The target is a carboxymuconolactone decarboxylase family protein from the Vibrio harveyi group.

Target sequence: MKEFGSLSERQRELISLNVANYNQCHYCVSGHTFSAKRIGLTLEECSDAQRGIAEDSGEQAMLFLSRTILERKGNISQDDIELAFYNGLTENQIIQVCAWTALNTFSNWVNNITKPKIDFPKIDII

Starting nanobody, numbered sequentially along the chain: DVQLVESGGGLVQPGGSLRLSCAASESLSRYPFMAWYRQGPGEQRELVAVINKKGSPFYADSVKGRFTISRDNAKNMVYLLMSNLRPEDTAVYYCNRGSRRPWGQGTQVTVSS

Predicted complex (target, then binder):
Amino acid sequence: MKEFGSLSERQRELISLNVANYNQCHYCVSGHTFSAKRIGLTLEECSDAQRGIAEDSGEQAMLFLSRTILERKGNISQDDIELAFYNGLTENQIIQVCAWTALNTFSNWVNNITKPKIDFPKIDII
Amino acid sequence: DVQLVESGGGLVQPGGSLRLSCAASESLSRYPFMAWYRQGPGEQRELVAVINKKGSPFYADSVKGRFTISRDNAKNMVYLLMSNLRPEDTAVYYCNRGSRRPWGQGTQVTVSS
């Protein structure tokens, strides 16, 4: 997965924070908060993303879809897909949300296993 | 953390109606989505309805035309009005702010003759 052009850098960070929270990765929550702030997200936006909340309705739909994918282990229903379309996600964006969710889950698991030293400000899992 | 408490479930005959309530511990105005889910015996939890900040609803196919979701931001309440209930609507119903975690205890709806 070399490119996520249908998701903005902001959207990717929101999803990363949501997924890191779901997978309970302290290192990842702290690291993604650090990188999200560097691209202009506020601490409030980052903590909201951990809760699965975004102010923009399309971004909210991305977080909602990401959590559904995680909880259902990818076995989401047609209603879940139609909800994503209802909120303005394109087919490409749906697939890229799935891909970004999977990529972040992989790195969350690796970091939970290896427990690297947190070299950026520590952020609590919400 | 917002706490969400579901109520209003019960035993009802086919064709009957119930109104479920979801009380929030804080203002709902910051939550773009509020949702109802349900989980039947031996089944996975499934989406029932979603309502956005503007009051625009979305319904799962299985409940379209029979269920109505609404929100009252002044009272911090979300409602699900269920009409023309069928035995397959039997489930524990859960309210959720779109985070899908944590889940509350839910409210049991049983549709039986």

All structures and outcomes here come from computational predictions of the interface, not from measurements.

The first variant carries G98K in the binder's CDR3, where the glycine only grazes target F64. Its predicted association with the target is strongly disfavored relative to the reference, the best design so far, which here is the starting nanobody. No reliable pose emerges. A charged side chain may be poorly suited to the space beside this aromatic ring.

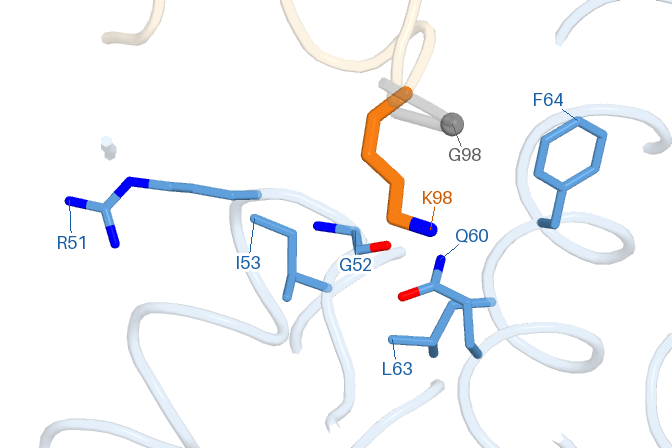
G98K laid onto the reference pose near target Q60, L63 and F64, with the old side chain gray, the new one orange and target residues blue. In every panel, a dashed line is a polar contact in that particular model; the text goes by what most predictions agree on, which may be fewer bonds.

F58R changes a CDR2 phenylalanine that rests against target E82, L83 and Y86. Due to this mutation, the predicted interaction is severely undermined, and the binder cannot be placed with confidence. Although arginine could in principle pair with E82, it probably cannot replace a flat, nonpolar ring against L83 and Y86.

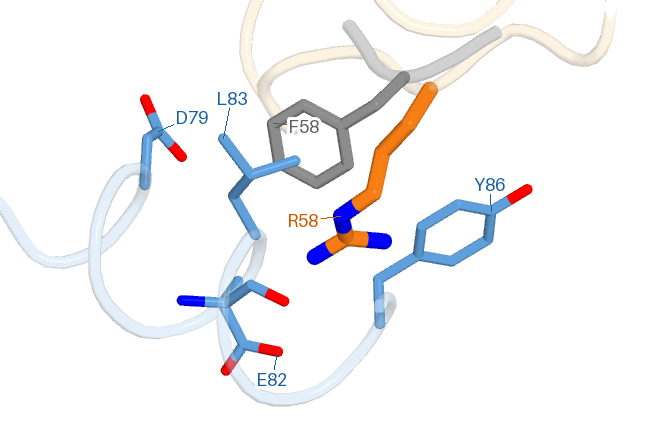
F58R beside target D79, E82, L83 and Y86.

F33Y/F58R combines that replacement with a mutation in CDR1, where F33 lies against target Q60, A61, F64 and N87. The model expects binding to fall sharply, and again finds no dependable pose. Since F58R does this alone, the variant tells us little about F33Y.

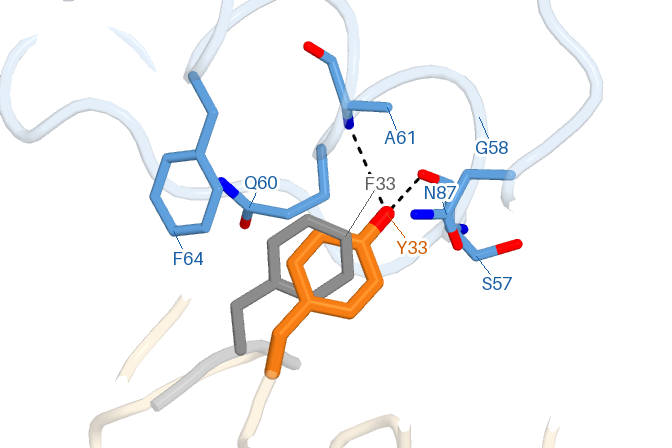
F33Y among target Q60, A61, F64 and N87.

F58L puts a leucine in place of the ring that meets target E82, L83 and Y86. The predicted affinity comes out far behind the reference, with the binding mode unresolved. Leucine keeps the position nonpolar, so hydrophobicity alone seems insufficient, and the ring's size and shape likely matter.

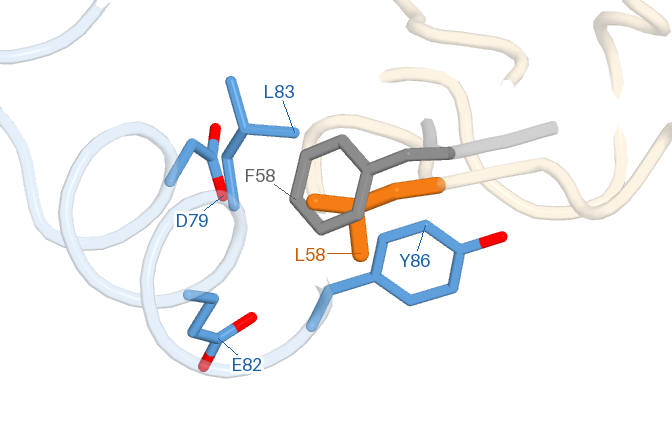
F58L next to target E82, L83 and Y86.

R101K alters a CDR3 arginine that hydrogen-bonds to the backbone of target Y22. With lysine in place, the binder is predicted to match the reference. K101 finds no lasting partner, and binder Q44 no longer packs against target R72. These contacts appear to contribute little in this pose, and the reference is kept.

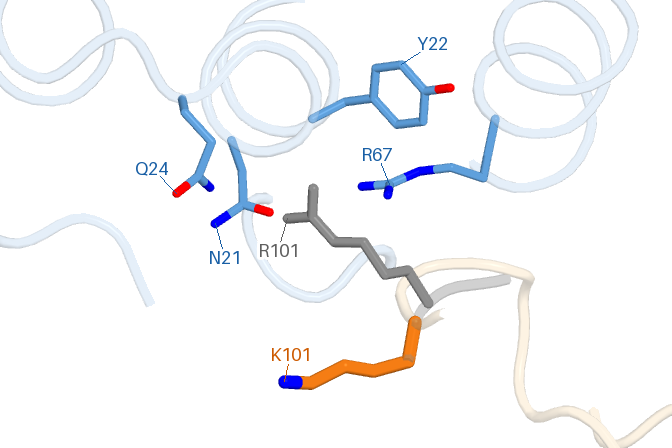
R101K near target N21, Y22, Q24 and R67.

In Y31F/F33L/P57E, binder Y31 starts against target I53, F33 against the patch around Q60 and F64, and P57 with a backbone hydrogen bond to Y86. The computed association is on par with the reference, which stays. F31 still meets I53, and E57 keeps the backbone bond. L33 retains Q60 and F64 but not A61 or N87. Binder P32 gains target I53, while binder Y37 loses F64. The main contacts survive, which may explain the tolerance.

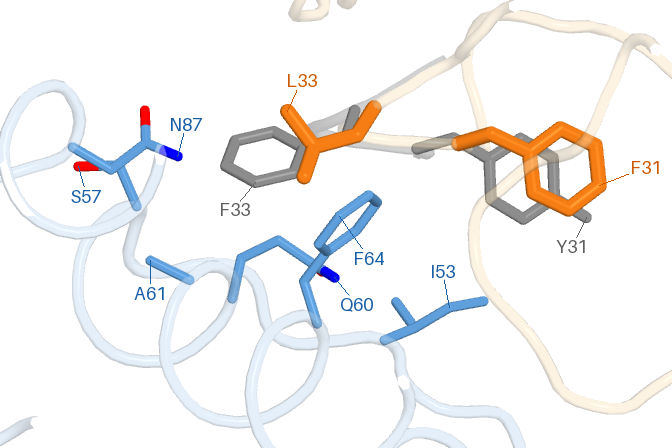
F33L and Y31F with target I53, Q60, A61, F64 and N87.

G98L adds a side chain to the CDR3 glycine that brushes target F64. Due to this mutation, the modelled interaction is reinforced, and the variant becomes the reference. L98 packs against F64, and its backbone hydrogen-bonds to target Q60. The pose shifts as well: binder R30 trades its salt bridge with target D48 for one with E55 and leaves the like-charged R51, P32 reaches target E55 and S57, and Y31 lets go of I53. An uncharged, nonpolar side chain plausibly suits F64 better than lysine does, though the rearrangement may also contribute.

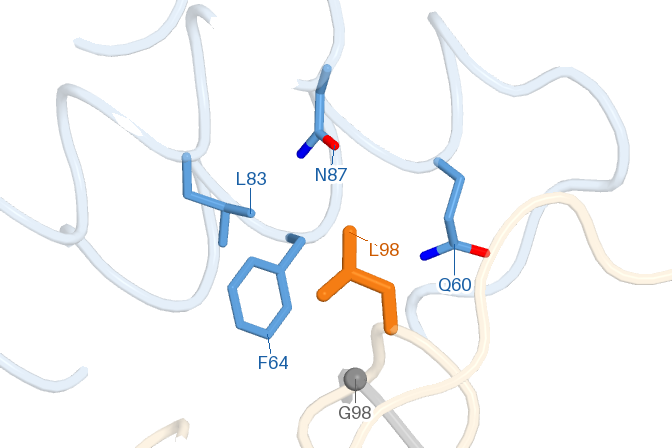
G98L beside target Q60, F64, L83 and N87.

F33Y/L98G/R100P changes F33, now against target S57, Q60, Y86 and N87, and removes the new leucine from F64. It also replaces binder R100, which lies along target F64, R67 and E71, hydrogen-bonds to T68 and forms a salt bridge with E71, close to the like-charged R72. The model expects binding to drop steeply. Y33 gains a hydrogen bond to N87, but G98 makes only glancing contact, and P100 engages just R67. Stripping both CDR3 side chains from this surface is a likely cause, although no mutation is isolated.

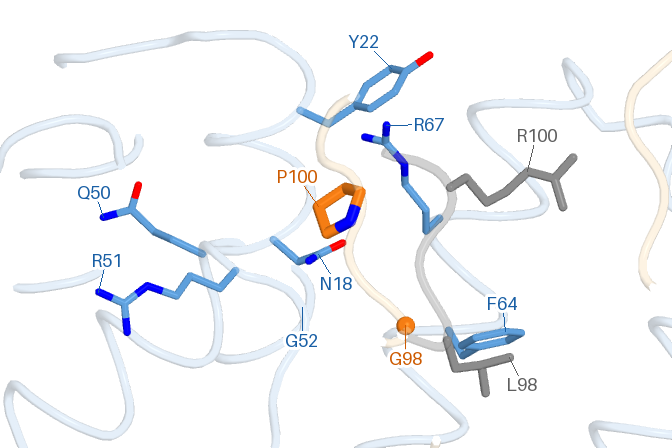
R100P and L98G, with the old binder laid onto the new pose, near target R51, G52, F64 and R67.

L28I/N52T pairs a CDR1 residue that has no steady contact with a CDR2 residue whose backbone hydrogen-bonds to target Y86. The predicted affinity falls far behind the reference, and no trustworthy pose is found. The contacts do not explain this. Both new residues branch at the beta carbon, which might disturb the loops.

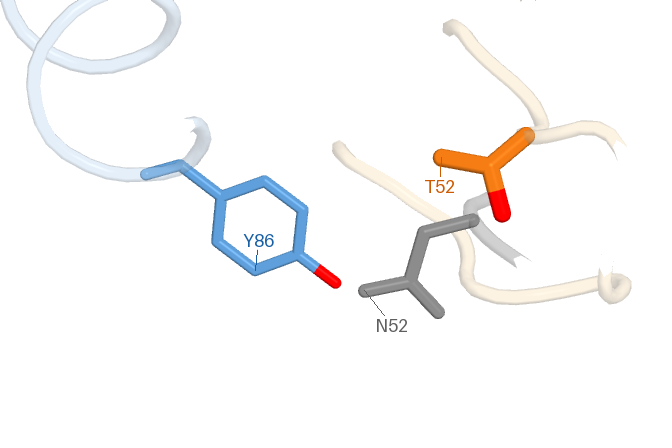
N52T beside target Y86.

V50P/S56T/F58M changes the binder around target Y86. V50 touches L83 and Y86, the S56 backbone hydrogen-bonds to Y86, and F58 covers E82, L83 and Y86. With these mutations in place, the binder is predicted to underperform the reference badly, and its placement is uncertain. Losing the F58 ring could be enough, but proline may also distort the strand at position 50.

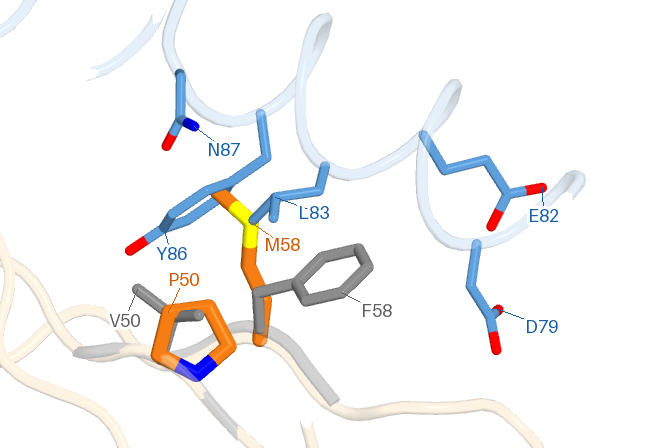
F58M and V50P laid onto the reference pose near target E82, L83, Y86 and N87.

S56E/L98G/R100F replaces the serine bonded to target Y86, the leucine on F64 and the arginine paired with E71. The predicted association is favored over the reference, and all three mutations are carried forward. E56 and G98 make only light contact, while F100 spreads across target F64, R67, T68 and E71. The pose shifts again, returning binder R30 from target E55 to D48 and bringing Y31 and P32 onto I53. The new ring may take over the leucine's role at F64, though the credit cannot be divided. Evidently neither L98 nor the R100 salt bridge is indispensable.

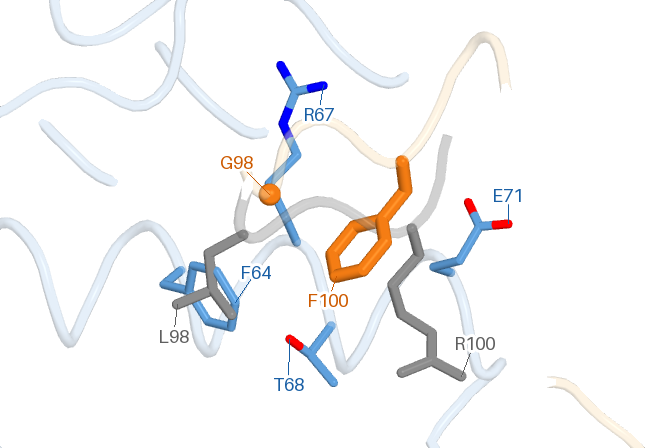
R100F and L98G, with the old binder laid onto the new pose, against target F64, R67, T68 and E71.

F33Y/K53Y changes binder F33, which contacts target Q60, A61 and F64, and binder K53, which skims target E55. The modelled interaction is essentially undisturbed, so the reference stands. Y33 keeps the same packing and adds a hydrogen bond to target N87, while Y53 has no persistent contact. Tyrosine thus seems acceptable at position 33, but an extra hydrogen bond need not bring a net gain.

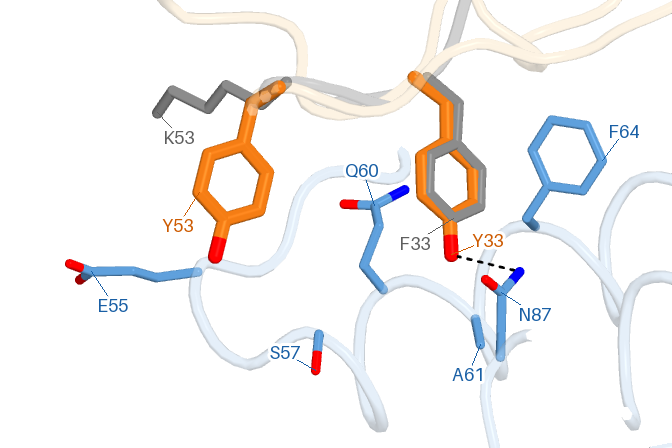
F33Y and K53Y near target E55, Q60, A61, F64 and N87.

P32T/F100Y introduces hydroxyl groups at two positions. Binder P32 sits against target I53 and Q60, and F100 against F64, R67, T68 and E71. The model expects binding to rise, and this variant becomes the reference. T32 hydrogen-bonds to Q60 and the backbone of target A54. Y100 lies differently from the phenylalanine, against target R51, G52 and R67, and hydrogen-bonds to N18. Binder L47 loses contact with target D79. Each new residue combines packing with hydrogen bonding, and either or both could account for the gain.

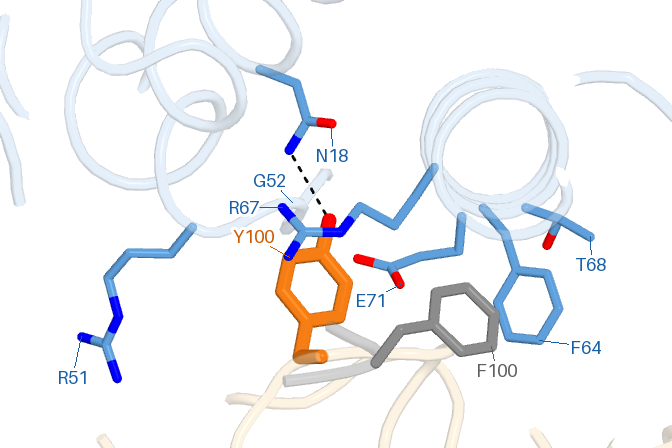
F100Y among target N18, R51, G52, F64, R67 and E71.

F33N/R97L/Y100N removes the binder's ring at target Q60, A61 and F64 and its tyrosine at N18. It also replaces R97, which hydrogen-bonds to the backbone of target R51 despite their like charges. The computed affinity trails the reference by a wide margin. N33 keeps only F64, and L97 makes no stable contact. N100 hydrogen-bonds to target N21 and the backbones of Q50 and R51, but the T32 bond to A54 and the salt bridge from binder R101 to target E71 disappear. Small polar residues apparently cannot make up for the combined losses.

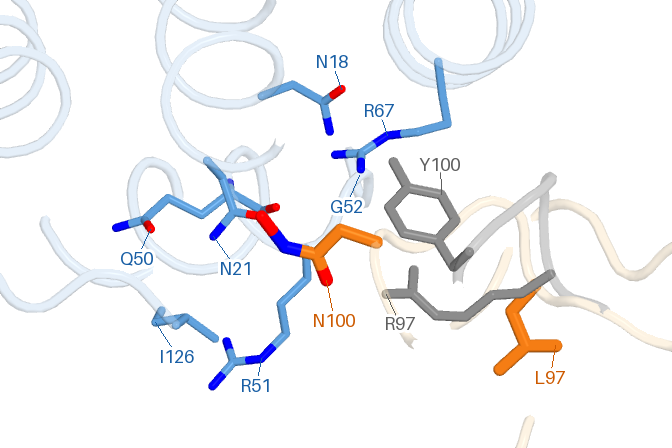
Y100N and R97L near target N18, N21, Q50, R51 and R67.

P57T/F58H alters neighboring CDR2 residues that both engage target Y86, P57 through its backbone and F58 through its ring. With the pair in place, the binder is predicted to fall well short of the reference. T57 hardly reaches Y86, and H58 keeps only E82 and L83. Binder D61 ends up near the like-charged target D79 and E82, and Y100 loses its bond to N18. The weakened hold on Y86 is a plausible cause, though either mutation could be responsible.

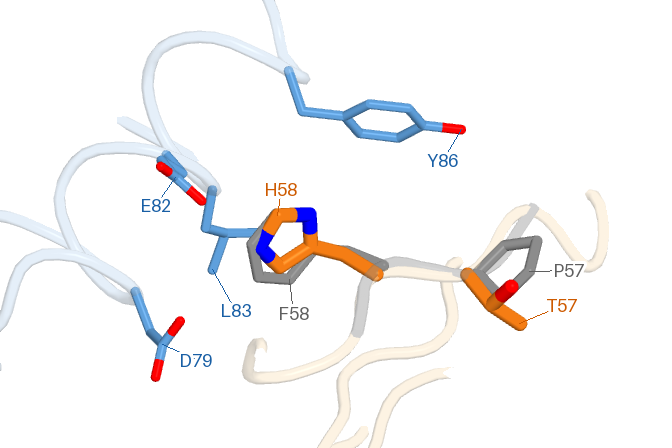
F58H and P57T beside target D79, E82, L83 and Y86.

R30N/Y100D/R101Y replaces binder R30 and R101, which form salt bridges with target D48 and E71 respectively, along with the tyrosine bonded to N18. The predicted association is heavily disfavored relative to the reference, and the model cannot settle on a pose. Removing both salt bridges and an aromatic ring at once probably costs too much, but their shares cannot be separated.

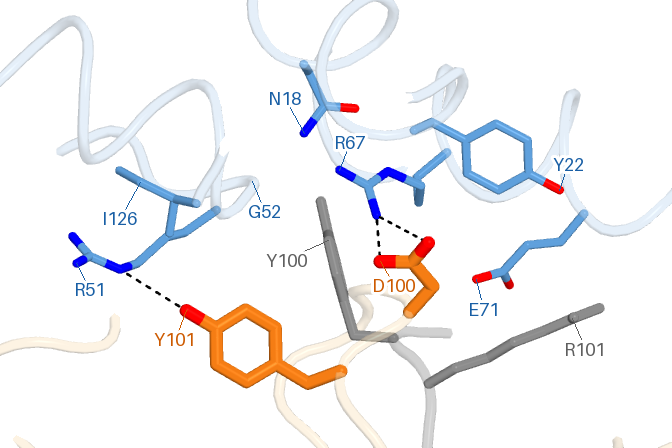
Y100D and R101Y near target N18, R51, R67 and E71.

F58I places a branched aliphatic residue where the binder's ring meets target E82, L83 and Y86. Due to this mutation alone, the predicted interaction is greatly weakened. I58 still touches L83 and Y86, but the pose shifts. Binder P57 loses its bond to Y86, L47 leaves L83, and A60 leaves D79. New contacts from binder Y37 to target F64 and from G98 to Q60 do not compensate. The phenylalanine seems to seat the surrounding residues as well as itself.

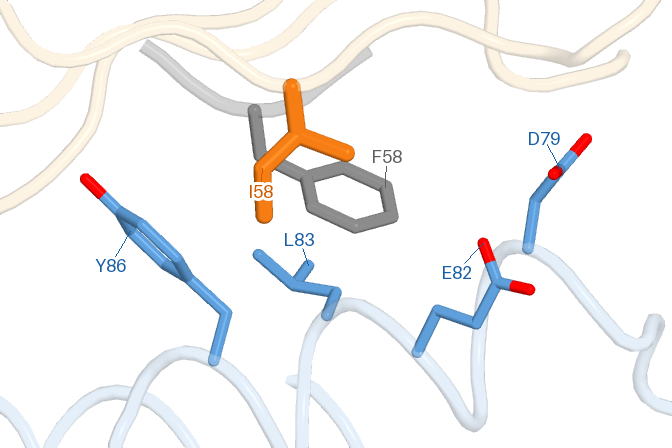
F58I beside target D79, E82, L83 and Y86.

T32P/F58K removes the threonine bonded to target A54 and Q60, together with the ring on E82, L83 and Y86. The model expects a large fall in binding. In a shifted pose, P32 lies along target E55, D56, S57 and Q60 without those hydrogen bonds, and K58 misses L83. Binder R30 also loses D48, and Y31 loses I53. Earlier references accommodate P32, so the lysine is the likelier main cause.

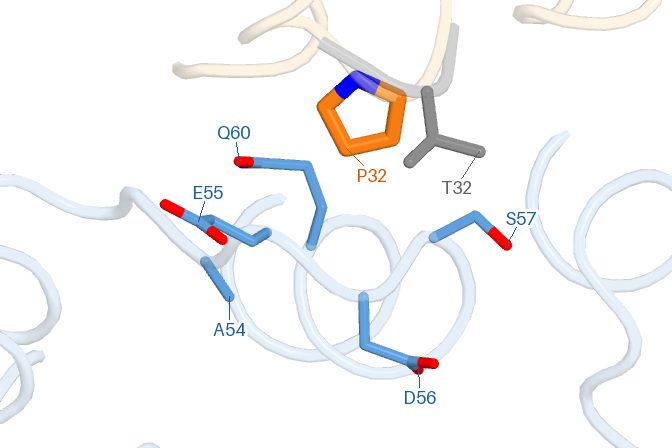
T32P, with the old binder laid onto the new pose, beside target A54, E55, S57 and Q60.

The best design overall is therefore the P32T/F100Y variant, which differs from the starting nanobody by P32T/S56E/R100Y. It is predicted to bind far better than the start, and its interface is modelled with confidence.

Final sequence: DVQLVESGGGLVQPGGSLRLSCAASESLSRYTFMAWYRQGPGEQRELVAVINKKGEPFYADSVKGRFTISRDNAKNMVYLLMSNLRPEDTAVYYCNRGSYRPWGQGTQVTVSS

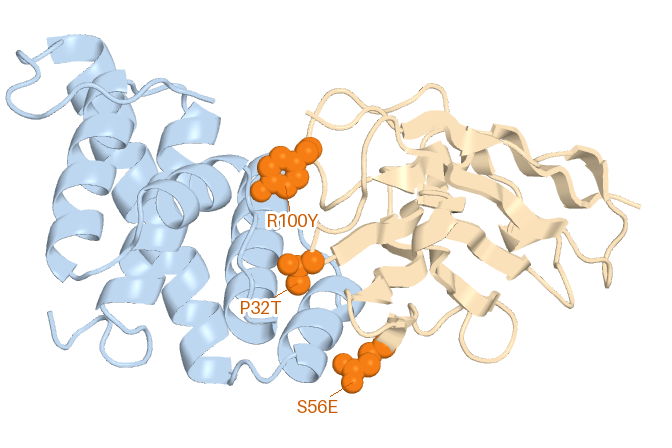
The whole final complex, with the target pale blue, the binder pale orange and the side chains that differ from the start as orange spheres.

For this target, the predictions most clearly favor phenylalanine at binder position 58, against target E82, L83 and Y86, supported by L47, V50 and the backbone of P57. Every variant that replaces it fares far worse, including those with only an aliphatic or basic substitution there. Position 33 favors a bulky side chain against target Q60 and F64, with tyrosine and leucine tolerated in the combinations tried.

The favored designs also use CDR3 to cover the surface around target F64 and R67, either with leucine at 98 or with an aromatic residue at 100. The best pairs Y100, bonded to target N18, with a small hydrogen-bonding threonine at 32, facing A54 and Q60. It also has salt bridges from binder R30, K53 and R101 to target D48, E55 and E71, though their individual worth is not established.

The predictions argue against lysine at 98 and against any tested substitute for F58. They also suggest caution with proline or small polar residues at 100, tried only alongside other mutations, and with giving up close packing in exchange for hydrogen bonds.